# Side-chain edits to a helical minibinder against a Populus DUF4371 protein

The starting design was a 92-residue, four-helix minibinder modelled against a DUF4371 domain-containing protein from Populus. Its third helix made most of the contacts, flanked by the first and fourth. All structures and changes in binding described here were computed, and none was checked by experiment.

Target sequence: MEDQMFQILRLSYDCLDDSGQQCFVYCALFDERHKIVKGVLIESFIKEGIIKEMSRQATLDNGHSILDRLENVCLLERIDGGSVVKMHDLLRDMVIQILDEYSLVTSIFINTIMHNFLNRLS

Starting binder sequence: DPEEELDVIEFLIGYLPPEEQRVLRRALRIVRRYLRLERYYARRGNYRRYRKYRRKYRRSYFILGRKFIRAFMELLDITDEDLAEIVEEELQ

Backbone model:
């Protein structure tokens, strides 16, 4: 049962666009048991360069849209009337796996660029 | 070694357009800062702060890595399909 739920949640993550994936990983790396005010999260997304800063209202609307999508696919838990979110503990292991996979992808990409890019600089 | 990989990333950033260089160098500074803090508290045996900065390092590295890959994919006209093939071939 937990393996099937893990696979469903992983598919939900894989179907997110780039901004959604980055926002999810950012949320997952807060301290365990942390409840996070959505406004604070959105400000952090801007500061970390995860979402593009636009007009204040457009930026807030975009940030809330991303958070709503994460909540709707059960990657975040809505609490305190929807103003605060929390990540389910099961998802912390999934995030560790995602980070390990991406670290490998990044290393492979760097090595490929070093070999192929040098050839193109000639 | 994480510091060697970051040094290679910094070297490669120099080939990107100026605006992309600014974005990536800022992201790289964040990664380097958290790596230094992680190592500092590891040496002091402060396990709680070590874990805090390890998480921050891994998050910031993930953000840096995605920005780096997208910038070079654009520079070199690498598609998502090309990236998938590169990764799949290396894992075989």
């Amino acid at each position: 049962m937990e393996d099937q739920m893990f696979q469903i949640l992983r598919l939900s993550y894989d179907c997110l666009d780039d901004s959604g994936q980055q926002c999810f990983v950012y949320c997952a790396l807060f301290d365990e048991r942390h409840k996070i005010v959505k406004g604070v999260l959105i400000e952090s997304f801007i500061k970390e360069g995860i979402i593009k800063e636009m007009s204040r209202q457009a930026t807030l609307d975009n940030g809330h849209s991303i958070l709503d999508r994460l909540e709707n696919v059960c990657l975040l838990e809505r609490i305190d009337g929807g103003s605060v979110v929390k990540m389910h503990d099961l998802l912390r292991d999934m995030v560790i796996q995602i980070l390990d996979e991406y670290s490998l992808v990044t290393s492979i990409f760097i090595n490929t660029i070093m070999h192929n890019f040098l050839n193109r600089l000639s | 070694d994480p510091e060697e990989e970051l040094d290679v990333i910094e070297f490669l950033i120099g080939y990107l357009p100026p605006e992309e260089q600014r974005v990536l160098r800022r992201a790289l500074r964040i990664v380097r800062r958290y790596l230094r803090l992680e190592r500092y508290y590891a040496r002091r045996g402060n396990y709680r702060r070590y874990r805090k900065y390890r998480r921050k390092y891994r998050r910031s590295y993930f953000i840096l890595g995605r920005k780096f890959i997208r910038a070079f994919m654009e520079l070199l006209d690498i598609t998502d399909e090309d990236l998938a093939e590169i990764v799949e071939e290396e894992l075989q």

The binder's Phe68, Ile69 and Phe72 gathered around the target's Phe109, while its Phe62 lay against target Gln22, Val25, Leu99 and Tyr102. Binder Arg55, Arg58 and Arg66 formed salt bridges with target Asp31, Asp100 and Asp18, respectively. Every edit below was made in the binder.

## 1. G65S and F72W

Gly65 grazed the target's Tyr102 and Thr106, and Phe72 rested on its Phe109 and Ile113. Predicted affinity was essentially unchanged, so the starting design was kept. Ser65 packed more closely and Trp72 also reached target Phe117, but binder Tyr61 and Ile78 lost contacts, perhaps cancelling any gain.

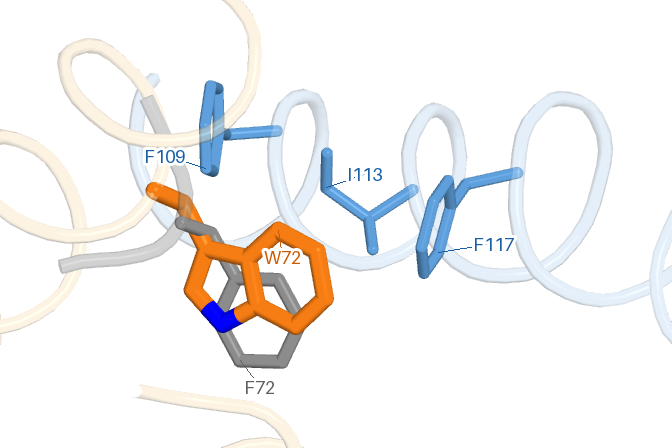
F72W beside target Phe109, Ile113 and Phe117, with the old side chain gray, the new one orange and target residues blue. Each close-up shows one of several predicted models, with close polar atoms joined by dashes; the description keeps to bonds found in a majority of the models.

## 2. R58H, I69F and I78W

Arg58 touched the target's Leu99 and paired with Asp100; Ile69 contacted target Tyr102, Thr106 and Phe109, the last shared with Ile78. The variant underperformed severely in silico and was discarded. It could not be placed reliably on the target, so crowding by two larger rings near Phe109 remained only a conjecture.

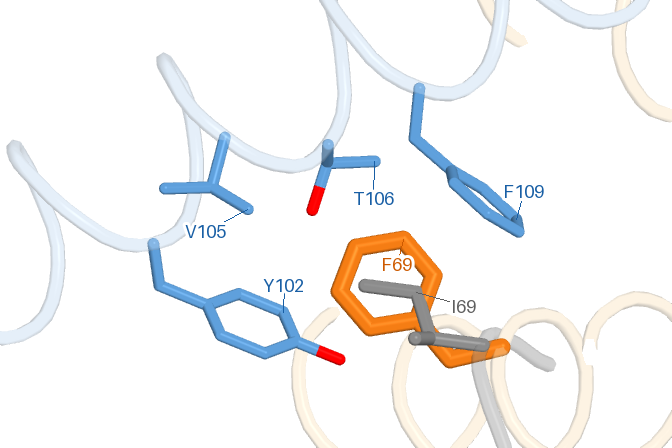
I69F with target Tyr102, Val105, Thr106 and Phe109.

## 3. R59F and F72W

Arg59 lay on the target's Tyr26 and Leu29, and Phe72 on its Phe109 and Ile113. Together the edits were predicted to stabilize the complex, and both were carried forward. Phe59 added target Val25, Phe30 and Ile50 to its neighbours, and Trp72 again reached Phe117. An uncharged ring probably suited the hydrophobic patch around Leu29 better than arginine, although neither edit was tested alone.

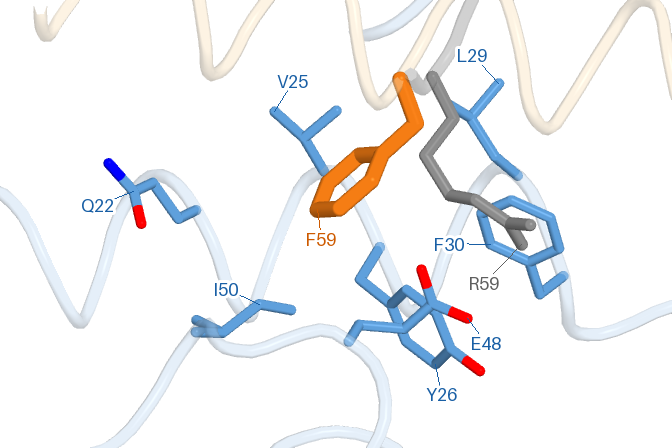
R59F with target Val25, Tyr26, Leu29, Phe30 and Ile50.

## 4. Y15W, G65L and L91Y

Tyr15 brushed the target's Leu121, Gly65 skimmed its Tyr102 and Thr106, and Leu91 met its Leu104 and Ile108. Predicted affinity was lower than for the best design so far, and the edits were dropped. Trp15 met target Leu118 and Leu65 packed against both neighbours, but Tyr91 lost Ile108. Binder Glu5 and Val8 also lost contacts, suggesting that the added bulk shifted the first helix.

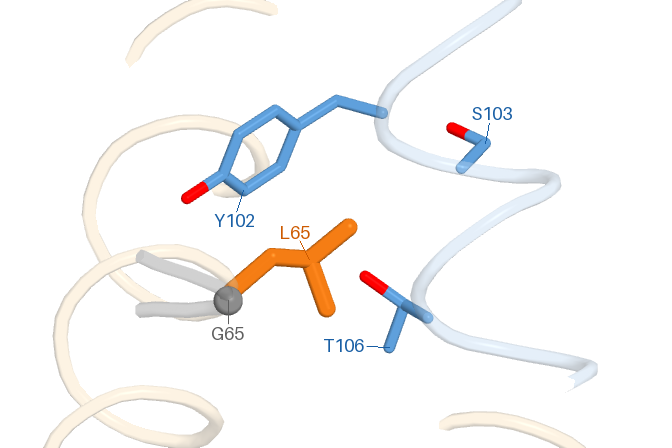
G65L with target Tyr102, Ser103 and Thr106.

## 5. V8G, R58L and L75F

Val8 contacted the target's Ile110 and Met114, Arg58 its Leu99 and Asp100, and Leu75 had no consistent partner. The variant was level by the score and was not adopted. Gly8 and Leu58 made little contact and the Asp100 salt bridge disappeared, while Phe75 found target Phe117, possibly in compensation.

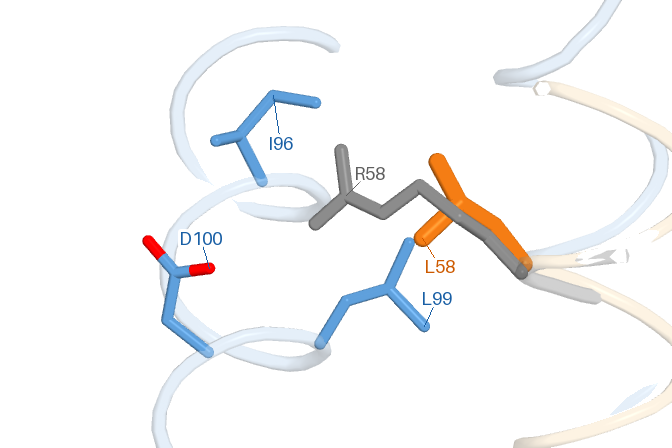
R58L with target Ile96, Leu99 and Asp100.

## 6. E5I and R58L

Glu5 hydrogen-bonded to the target's Ser107 and touched Ile110, while Arg58 met its Leu99 and Asp100. In silico, the variant matched the best design so far, which stayed. Both replacements made only glancing contact. The two polar links appeared dispensable, perhaps because water competes for such partners.

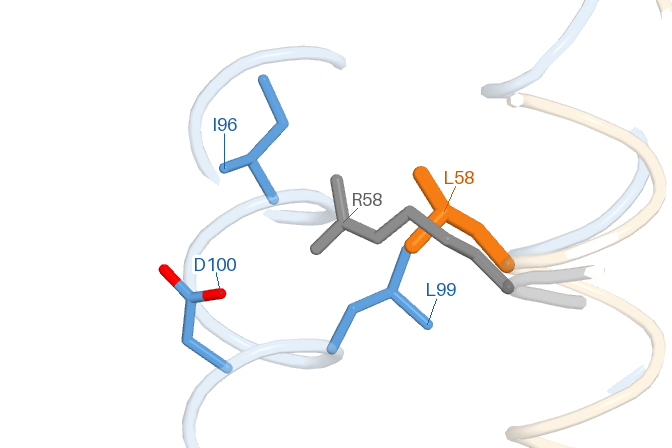
R58L near target Ile96, Leu99 and Asp100.

## 7. D1S and F62H

Asp1 had no lasting target contact, whereas Phe62 spanned the target's Gln22, Val25, Leu99 and Tyr102. The pair was predicted to destabilize the complex and was rejected. Ser1 remained unengaged, and His62 kept only Leu99 and Tyr102. The smaller, more polar ring probably filled this largely hydrophobic site less well.

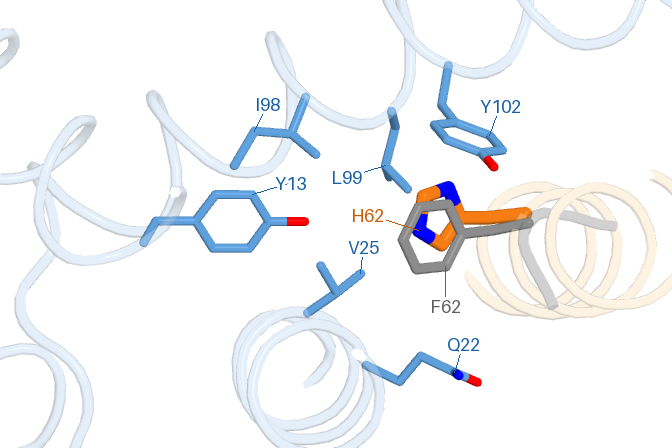
F62H with target Gln22, Val25, Leu99 and Tyr102.

## 8. L12E, I69M and W72Y

Leu12 touched the target's Ile113 and Met114, Ile69 its Tyr102, Thr106 and Phe109, and Trp72 its Phe109, Ile113 and Phe117. Predicted affinity hardly moved, and nothing was carried forward. Glu12 added target Ile110, Leu118 and a hydrogen bond to the Met114 backbone; Met69 added Val105; Tyr72 lost Phe117. Placing a charge among hydrophobic residues may have offset the extra contacts.

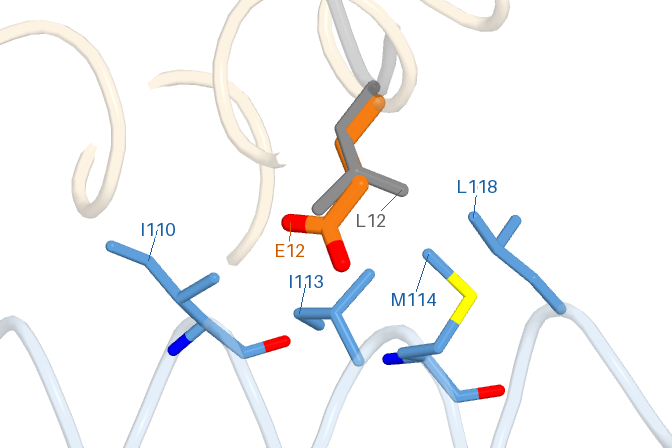
L12E with target Ile110, Ile113, Met114 and Leu118.

## 9. Y15F and G65S

Tyr15 only skirted the target's Leu121, as Gly65 did its Tyr102 and Thr106. The variant performed comparably in silico and was set aside. Phe15 met target Leu118 and Ser65 packed against both neighbours. As in trial 1, binder Tyr61 lost target Ser103 and Thr106, so serine apparently traded one contact for another.

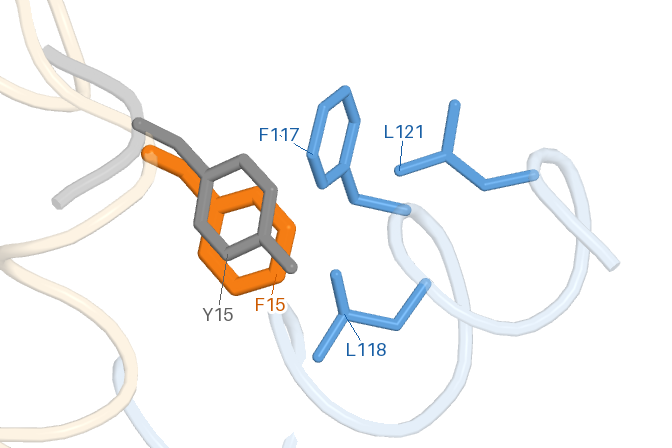
Y15F with target Phe117, Leu118 and Leu121.

## 10. Y15F, F62Y and I63L

Tyr15 grazed the target's Leu121, Phe62 lay among its Gln22, Val25, Leu99 and Tyr102, and Ile63 touched Gln22. With predicted affinity about equal, the best design so far remained. Phe15 had no stable partner, and Leu63 kept Gln22. Tyr62 retained all four neighbours and hydrogen-bonded to target Tyr13, suggesting that a six-membered ring suited the site with or without a hydroxyl.

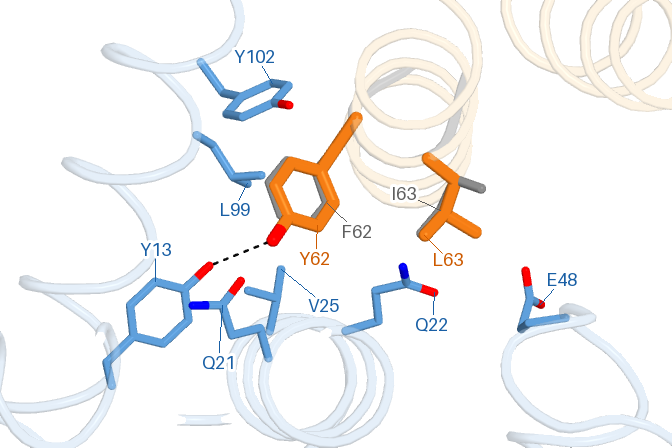
F62Y and I63L with target Tyr13, Gln22, Val25, Leu99 and Tyr102.

## 11. I30K, K56R and E88R

Ile30, in the second helix, and Glu88, in the fourth, made no sustained target contact; Lys56 rested on the target's Phe30. This variant was superior by the score and became the best design so far. Lys30 formed a salt bridge with target Glu48, Arg56 brushed target Leu29, and Arg88 stayed free. The new ion pair was a plausible cause, as was extra positive charge near an acidic target, but no edit was isolated.

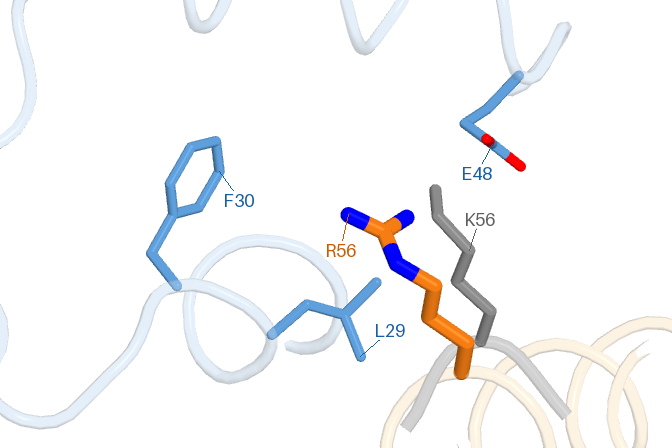
K56R with target Leu29, Phe30 and Glu48.

## 12. K30L, R58Q and F68R

Lys30 paired with the target's Glu48, Arg58 met its Leu99 and Asp100, and Phe68 covered its Phe109 and Ile110. Predicted affinity fell sharply, and the variant was abandoned. Both salt bridges vanished, Arg68 only skimmed target Thr106 and Ile110, and the first helix lost contacts. Since leucine had been tolerated at 58, the likelier causes were the charge at hydrophobic position 68 and the lost Glu48 pairing.

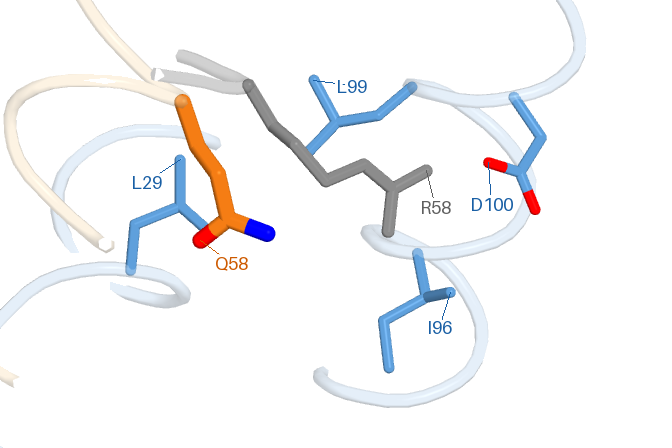
R58Q with target Leu29, Ile96, Leu99 and Asp100.

## 13. R55W and R66Y

Arg55 now paired with the target's Glu32, while Arg66 paired with its Asp18, hydrogen-bonded to Gln21 and touched Tyr102. The edits were predicted to leave the complex about as stable, and were not retained. Trp55 settled on target Leu29, Ile96 and Leu99; Tyr66 hydrogen-bonded to Asp18 and kept Tyr102. These contacts seemed to substitute for the salt bridges.

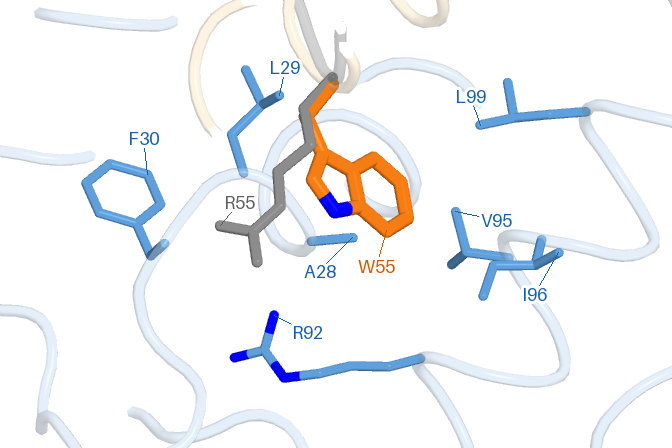
R55W with target Leu29, Ile96 and Leu99.

## 14. I9M and F59Y

Ile9 touched the target's Ile110, and Phe59 its Val25, Tyr26, Leu29 and Ile50. The score did not separate this variant from the best design so far, which stood. Both replacements preserved those contacts, and Tyr59 hydrogen-bonded to the backbone of target Gln22. That bond may merely have repaid the cost of removing water from the hydroxyl.

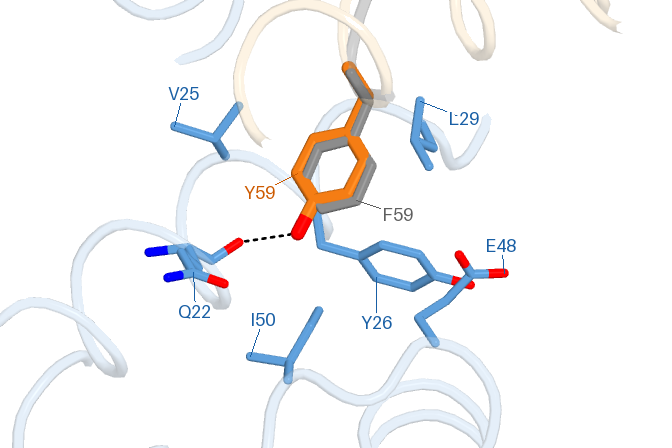
F59Y with target Gln22, Val25, Tyr26, Leu29 and Ile50.

## 15. Y61W, R66D and I69V

Tyr61 contacted the target's Ser103 and Thr106, Arg66 its Asp18, Gln21 and Tyr102, and Ile69 its Tyr102, Thr106 and Phe109. The combination underperformed in silico and was discarded. Trp61 only grazed Ser103, Asp66 kept just Tyr102, and Val69 lost Tyr102. Repulsion between Asp66 and target Asp18 may have compounded the thinner packing.

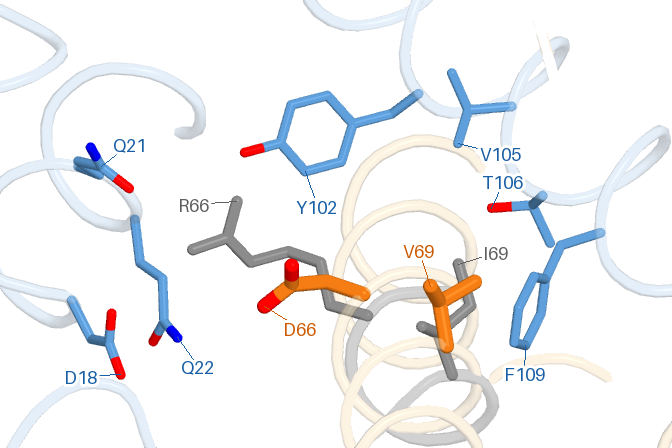
R66D and I69V with target Asp18, Gln21, Tyr102, Thr106 and Phe109.

## 16. I9V and F59I

Ile9 lay against the target's Ile110, and Phe59 against its Val25, Tyr26, Leu29 and Ile50. Predicted affinity held steady, and neither edit was kept. Val9 retained Ile110, while Ile59 exchanged Tyr26 and Ile50 for target Ala28 and Leu99. Position 59 thus appeared to favor hydrophobic bulk without requiring a ring.

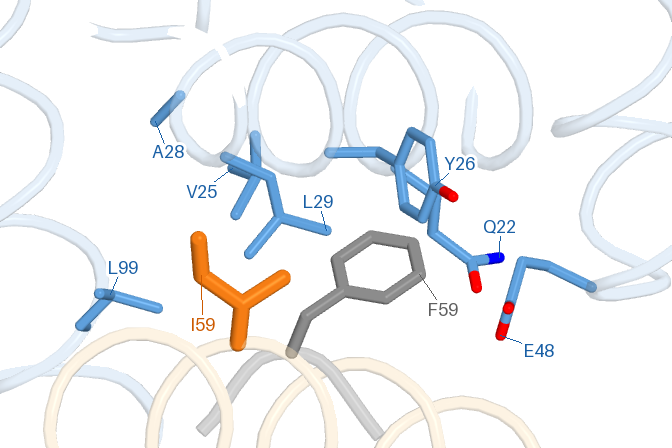
F59I with target Val25, Tyr26, Ala28, Leu29 and Leu99.

## 17. R66N, I69Q and V87H

Arg66 engaged the target's Asp18, Gln21 and Tyr102, Ile69 its Tyr102, Thr106 and Phe109, and Val87 its Val105. The variant was inferior by the score and was rejected. Asn66 hydrogen-bonded to target Asp18, Gln22 and Tyr102, Gln69 did so to Tyr102 and Thr106, and His87 kept Val105. These bonds probably could not replace hydrophobic packing, and binder Lys30 also lost its salt bridge.

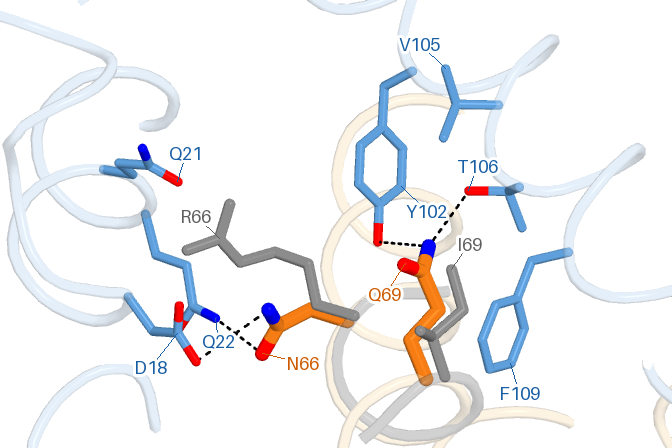
R66N and I69Q with target Asp18, Gln22, Tyr102, Thr106 and Phe109.

## The final design and the target's preferences

The best design overall came from trial 11 and carried I30K, K56R, R59F, F72W and E88R. It far outperformed the starting design in silico, with a confidently predicted interface.

Final binder sequence: DPEEELDVIEFLIGYLPPEEQRVLRRALRKVRRYLRLERYYARRGNYRRYRKYRRRYRFSYFILGRKFIRAWMELLDITDEDLAEIVREELQ

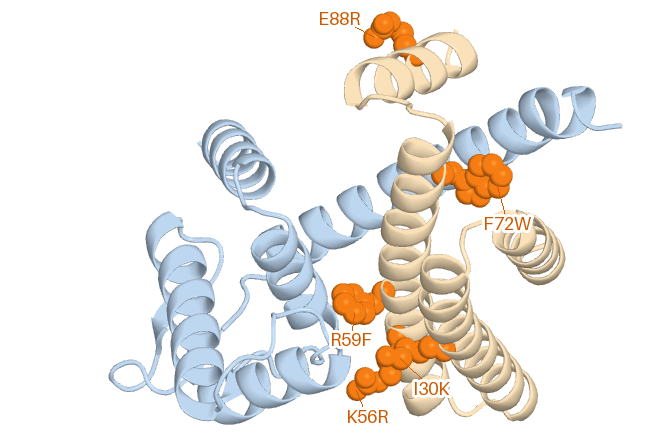
The final complex, with the target pale blue, the binder pale orange and side chains differing from the start as orange spheres.

The predictions favored covering two hydrophobic regions of the target. The face bearing Phe109, Ile110, Ile113 and Phe117 suited phenylalanine at binder position 68, isoleucine or methionine at 69, and an aromatic residue at 72. The region around Val25, Leu29, Leu99 and Tyr102 suited phenylalanine, tyrosine or isoleucine at binder position 59 and phenylalanine or tyrosine at 62. Around these, the models favored lysine at binder position 30 opposite target Glu48, and arginine or tyrosine at 66 to reach target Asp18. The salt bridges from binder positions 55 and 58 appeared replaceable.

Since edits came in groups, the cautions were inferences. The predictions argued against histidine at binder position 62, a charge at 68, an acid at 66, glutamine at 69, and added bulk at several close-packed positions at once. Extra hydrogen bonds did not by themselves bring higher predicted affinity.